The target was Prefoldin subunit 1 from Pichia: MSDVKQMVMEMQVQLSKHREELQRTLNTIENVSRNNSLIEKSMKDIKNSNEKFVWESVGRAFVKIPITEYEIEMKSKIRDNIESMNNLNKKKHYLETSIKNTMDSLKKVIGTQ

The starting nanobody, numbered sequentially along its chain, was: QVQLVESGGALVQPGGSLRLSCAASGFTYKVRWSRWYRQAPGKEREWVAGIYNRDGTTKYEDSVKGRFTISRDDARNTVYLQMNSLKPEDTAVYYCAKLVATLVAEYYTYWGQGTQVTVSS

This is the structural model for those sequences.
């Protein structure tokens, strides 16, 4: 009796925890994707300006850097974002599968009482 | 708790050489770029050299190409700037910077305090 009630409570806690983590993961994926879009737009705007140098905000300092080096830095940011997105998508899949399995198990335990 | 400490700045005569060091500690995120910047009095801070930490590719501002060499010692967490054939125009405070990748792929930049290089006869 108490063992079944304890198991149901643990499944419900795990389910709540995984749903919360899934939402944070989804929000992060959206933020990373939006950041890449902003980086692409920024590089396009800089190219249209025909400037040879930009002032880059680096921490609390503004520094002069050639546009060619700025573009390499921005491409590096996009590469890092793609790697992060790949990892986040794997985490998303794990959480979705875990939630589904926990829900199915919970339904079986409750439905067979 | 993250620290960058530059050293090696000095007064030298034109044509002389110096090696700057940037010792790093306390980094928990991956460093993507290690860079040197410089700022002469009354002028903008400008990029001098950089090393891309993924593959070790080095890049230099045109005025220092062939005279300056950036390098790293991963075992000591230290980045160097070897400066040869120094000119009075190289007089500046030299800053070490490290650009660190975060989870949202913005680079956070850590700065050292700067080290003074003076090239004067």

All structures and binding outcomes here were computed predictions, not measurements.

With W33N, R54Q and E106N in place, the first mutant was predicted to underperform the starting design. In the starting CDR1, W33 had rested against target I72 and E73. R54 in CDR2 had formed salt bridges with target D80 and E83, while E106 in CDR3 had only grazed target N35. The mutant could not be placed reliably, and no single replacement could be blamed. The start remained the working design.

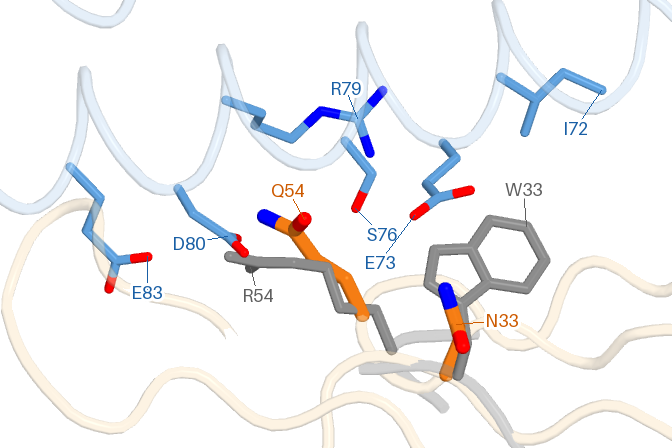
R54Q and W33N beside target I72, E73, S76, R79, D80 and E83, with old side chains gray, new ones orange and target residues blue. Throughout, dashed lines are the polar contacts of just the one model drawn; the text counts only contacts that most of the models share.

Under K59H in CDR2, predicted binding improved. The lysine had lain against target E69, and histidine kept that contact while also reaching I72, although binder L99 lost its packing against target E73. The ring probably suited this partly nonpolar stretch of helix better than a flexible lysine. K59H was carried forward.

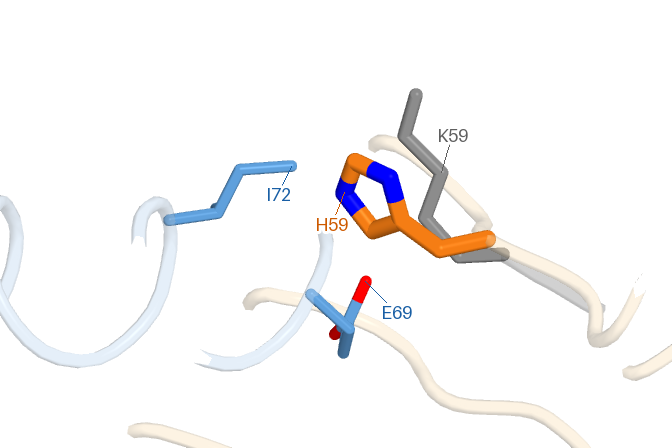
K59H with target E69 and I72.

Modeling suggested that R35E in CDR1 loosened binding greatly. R35 had made salt bridges to target E56, E69 and E73, an acidic cluster spanning a strand and a helix. Glutamate presumably turned that attraction into repulsion, and no dependable complex emerged. R35 stayed.

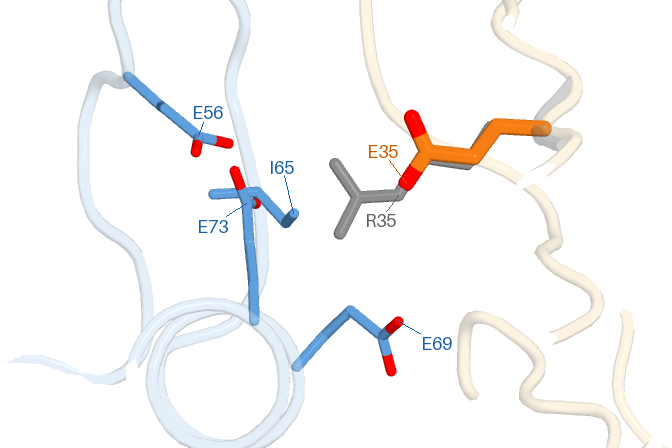
R35E overlaid on the working design's pose, near target E56, I65, E69 and E73.

For A105N in CDR3, the prediction was reduced binding. Alanine had touched target N81, whereas asparagine contacted both D80 and N81 and hydrogen-bonded to the latter. These added contacts did not explain the decline, and the replacement was dropped.

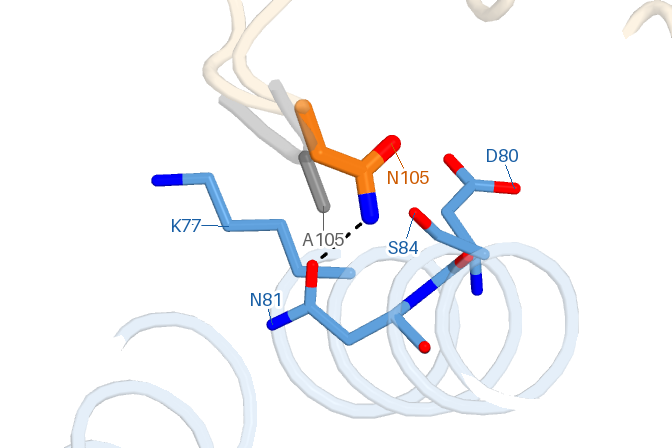
A105N among target K77, D80, N81 and S84.

Introducing W33S was predicted to leave binding about intact. Tryptophan had covered target I72, E73 and S76, while serine made no lasting contact. Binder Y52 shifted its hydrogen bond from target S76 to E69 and picked up I72, and binder V104 met target T28. These gains may have offset the losses, which also included binder E106's hydrogen bond to target N35 and binder Y107's packing against target E73. The working design kept W33.

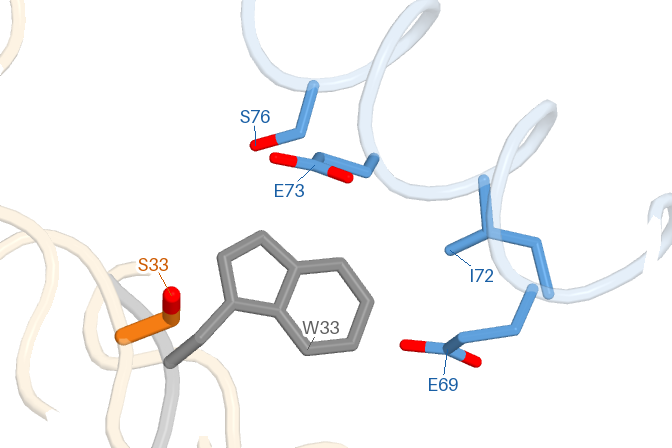
W33S facing target E69, I72, E73 and S76.

Following R35L, the model showed severely impaired binding and no trustworthy placement of the binder. Leucine brought no opposing charge, but it could not replace the salt bridges to target E56, E69 and E73. Taken with R35E, this suggested that the acidic cluster needed a positive partner, and that merely avoiding repulsion was insufficient. Arginine was retained.

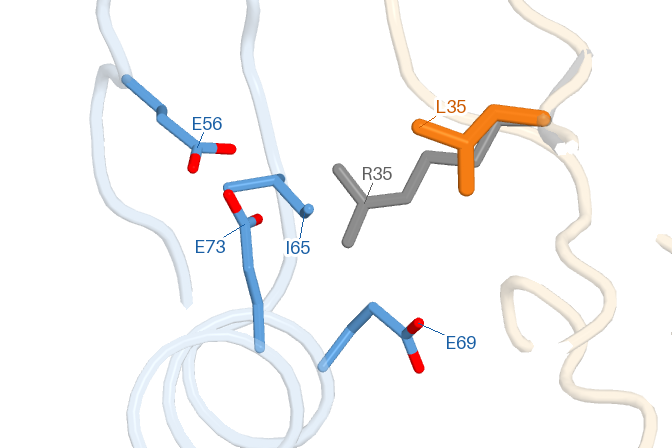
R35L overlaid on the working design's pose, near target E56, I65, E69 and E73.

With W33G, N53H and A105G together, the binder was predicted to fall far short of the working design. W33 had contacted target I72, E73 and S76, and A105 had contacted target N81, while N53 in CDR2 had had no consistent partner. The glycines might have made CDR1 and CDR3 too flexible, but without a reliable structure the cause stayed open. None was kept.

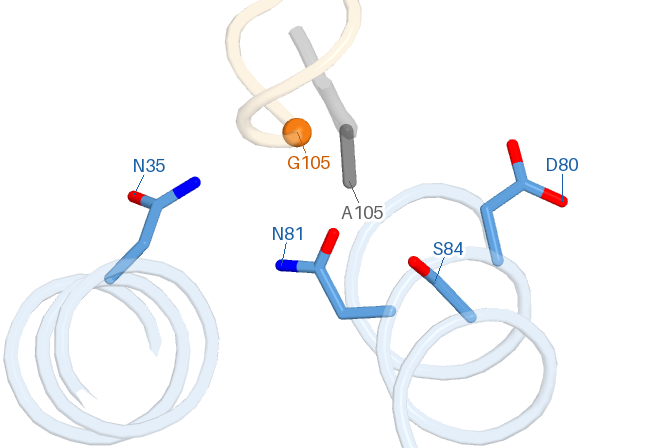
A105G beside target N35, D80, N81 and S84.

The model indicated that Y52F, R54Y and Y107A loosened binding sharply. Between them, they removed the Y52 hydroxyl that had bonded to target S76, the R54 charge that had paired with target D80 and E83, and the CDR3 tyrosine that had lain against target E73 and K77 and bonded to S76 and D80. Losing so much along one helix plausibly explained why no convincing complex formed, though the individual effects were not separable. The mutant was set aside.

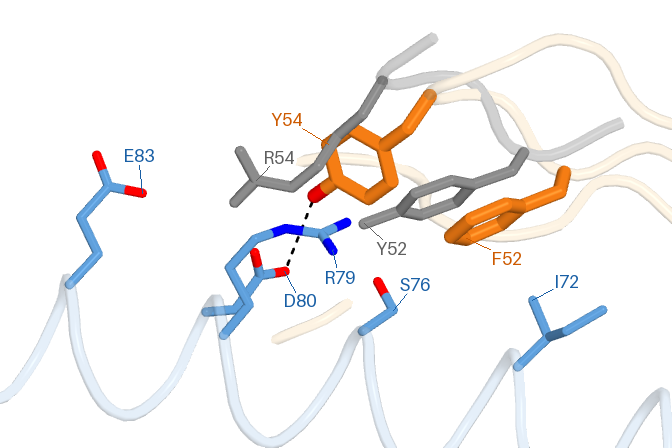
R54Y and Y52F with target I72, S76, R79, D80 and E83.

For R32L and W33L in CDR1, combined with L99N in CDR3, the prediction was enhanced binding. L32 gave up arginine's salt bridge to target D80 but packed against K77 and D80. L33 retained only target E73, and N99, like the leucine before it, hardly reached the target. Elsewhere, binder K30 gained salt bridges to target D80 and E83, and binder R35 bonded to the backbone of target E69.

The binder also lost hydrogen bonds from W47 to target K64 and from Y52 to target S76, along with the R54 salt bridge to target D80. Reshaping CDR1 may have let K30 take over that acidic patch, but no one replacement could be credited. All three entered the working design.

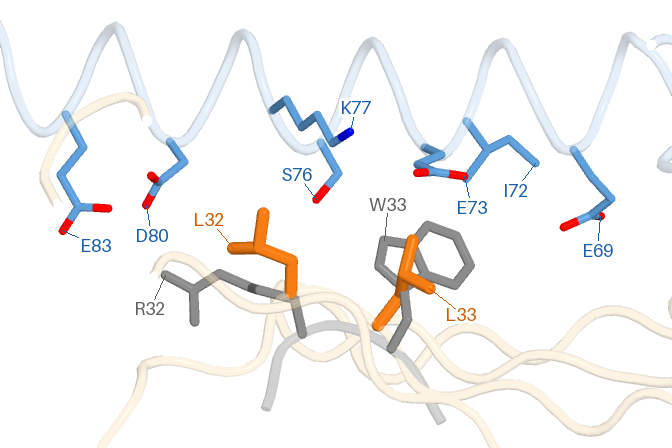
W33L and R32L along target E69, I72, E73, S76, K77, D80 and E83.

Introducing R54E left predicted binding essentially where it was. Arginine had paired with target E83 while sitting close to the like-charged R79, and glutamate paired with R79 instead. Binder L32 also gained contact with target S76. With both charges nearby, this site apparently accepted either sign, in contrast to position 35. R54 was kept.

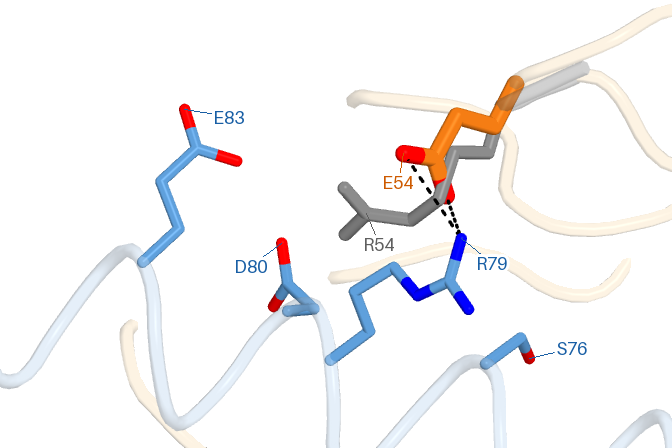
R54E near target S76, R79, D80 and E83.

Following T109F in CDR3, the modeled complex showed roughly unchanged binding. Phenylalanine kept threonine's contact with target V58 and extended to E73. However, binder R35 lost its packing against target E73 and its hydrogen bond to the E69 backbone, and binder R45 lost contact with target V63. The larger ring seemed to trade contacts with little net benefit, and it was not adopted.

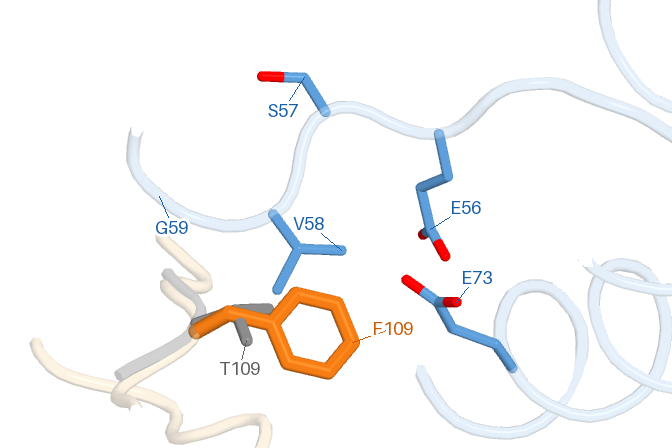
T109F beside target E56, S57, V58, G59 and E73.

With N99L restoring the starting residue, the binder was predicted to outbind the working design. Asparagine had only brushed target E73 and K77, whereas leucine packed against both, probably using the nonpolar stems of these charged side chains. The backbone hydrogen bond between framework W47 and target K64 also returned. N99L was carried forward, and it implied that the earlier gain had come from one or both CDR1 leucines.

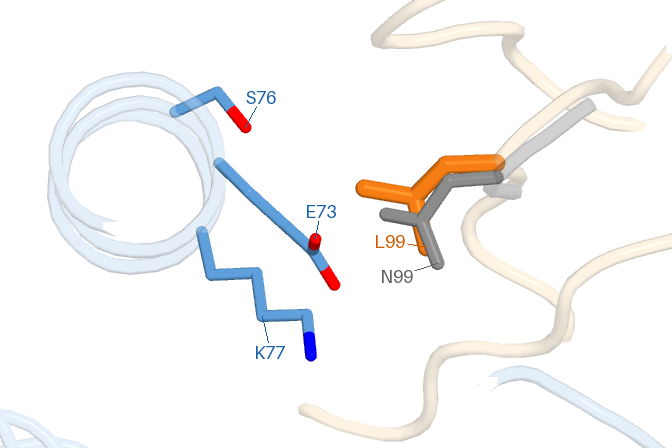
N99L with target E73, S76 and K77.

Under Y107D, predicted binding was heavily impaired. Tyrosine had nestled against target K77, D80 and N81, hydrogen-bonding to the K77 backbone and to the other two residues. Aspartate lacked that reach and surface and was probably repelled by D80. The binder found no reliable position, and Y107 stayed.

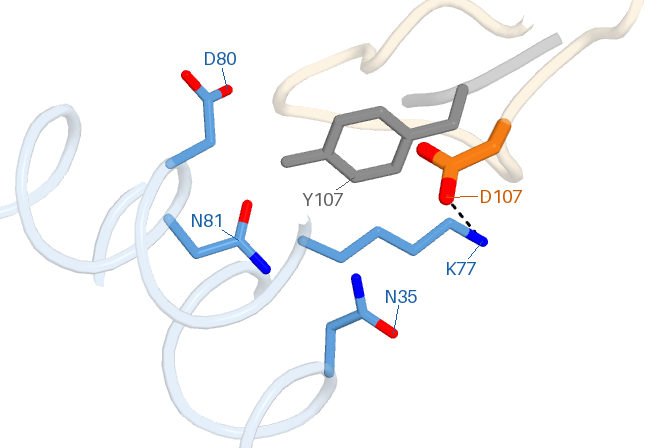
Y107D among target N35, K77, D80 and N81.

The modeled complex suggested that V104I in CDR3 made little difference to binding. Isoleucine kept valine's contact with target T28 and added L88, while a hydrogen bond between binder H59 and target E69 disappeared. There seemed to be room for the extra methyl group but no net reward, so valine remained.

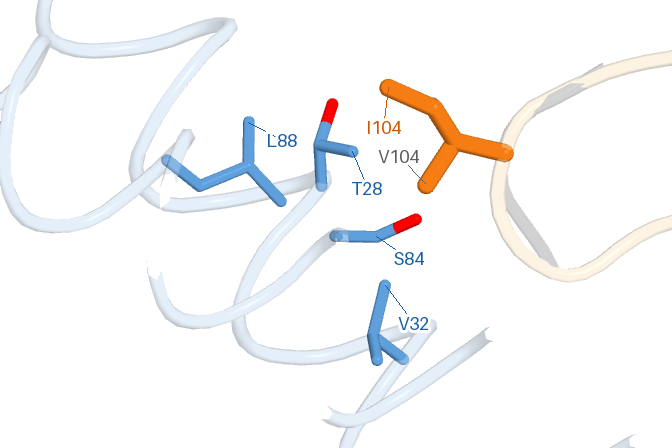
V104I near target T28, V32, S84 and L88.

For Y107W, the prediction was no appreciable change in binding. Tryptophan preserved the packing against target K77 and N81 and the hydrogen bond to D80, and it reached N35 and I39. Tyrosine's other hydrogen bonds were lost, as were binder H59's bond to target E69 and binder A105's contact with target V32. Set against Y107D, this suggested that a large aromatic hydrogen-bond donor mattered more than tyrosine itself. The working design was unchanged.

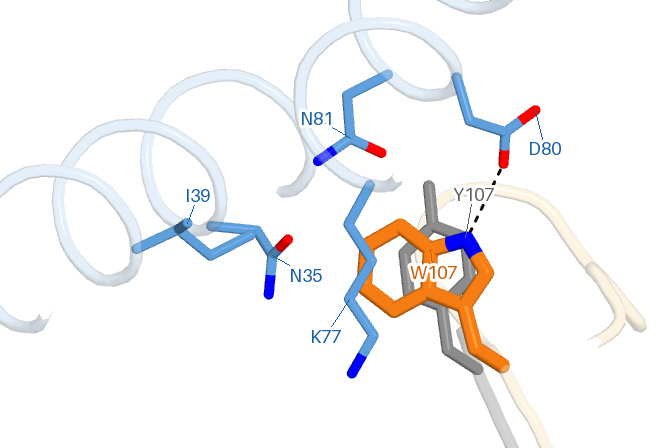
Y107W among target N35, I39, K77, D80 and N81.

Introducing L32I, R54S and L99D lowered predicted binding steeply. L32 had rested against target K77 and D80, R54 against target R79, and L99 against target E73 and K77. An aspartate beside E73 was a plausible liability, but the binding mode was uncertain and the other replacements could have contributed. All were discarded.

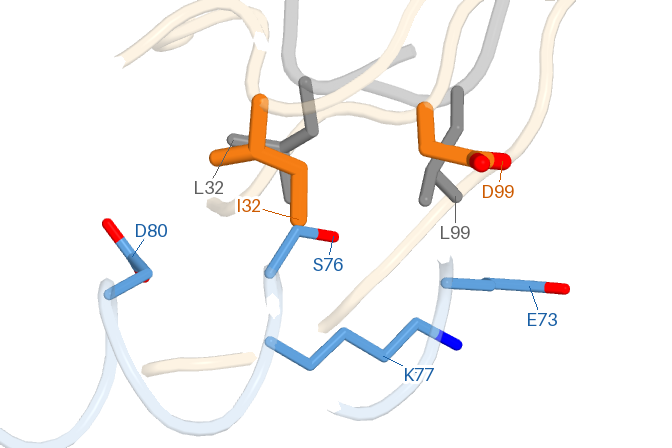
L32I and L99D with target E73, S76, K77 and D80.

Following L32Y, Y52Q and V104L, the model showed greatly impaired binding. L32 had contacted target K77 and D80, Y52 target S76, and V104 target T28. Crowding at position 32 or loss of the ring at 52 might have been responsible, but no dependable structure separated these from an effect of V104L. The mutant was not kept.

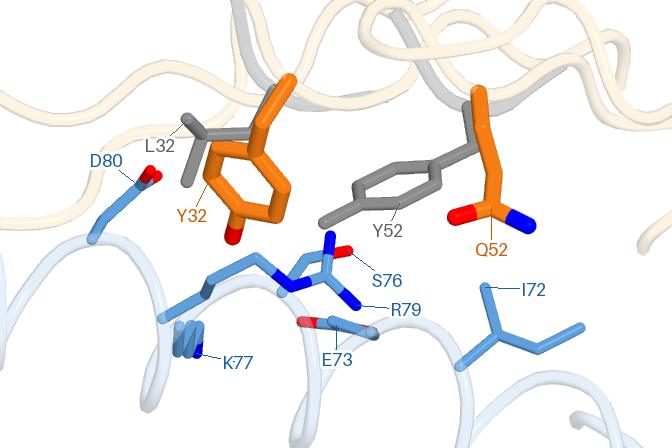
L32Y and Y52Q along target I72, E73, S76, K77, R79 and D80.

The best design overall carried R32L, W33L and K59H and was predicted to bind far better than the start, with a confidently modeled interface: QVQLVESGGALVQPGGSLRLSCAASGFTYKVLLSRWYRQAPGKEREWVAGIYNRDGTTHYEDSVKGRFTISRDDARNTVYLQMNSLKPEDTAVYYCAKLVATLVAEYYTYWGQGTQVTVSS

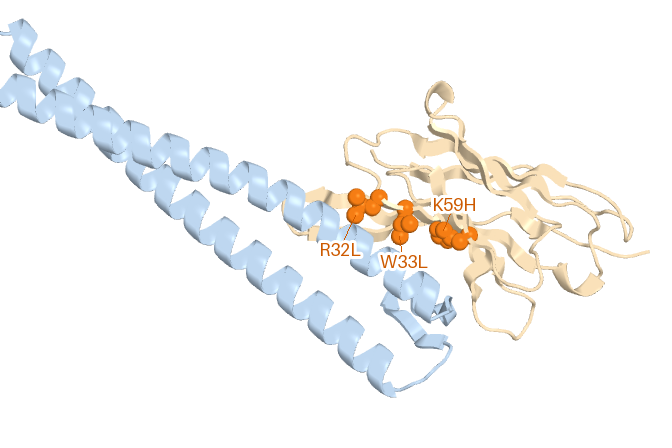
The whole final complex, with the target pale blue, the binder pale orange and side chains that differ from the start as orange spheres.

The predictions most clearly favored arginine at binder position 35, facing target E69 and E73, and a large aromatic hydrogen-bond donor at 107, against target K77, D80 and N81. Along the same helix, they preferred leucine to asparagine at 99, histidine to lysine at 59, and the leucine pair at 32 and 33, with binder K30 meeting target D80 and E83. Framework Y37, E44, R45, W47 and W111 engaged the target's strands through packing and backbone hydrogen bonds, though none was varied.

Binder position 54 tolerated either charge, and 104 and 109 accepted larger nonpolar side chains without predicted gain. The changes to avoid were removing the positive charge at 35, putting a small acidic residue at 107 and placing asparagine at 105. Extra contacts alone did not reliably signal better predicted binding.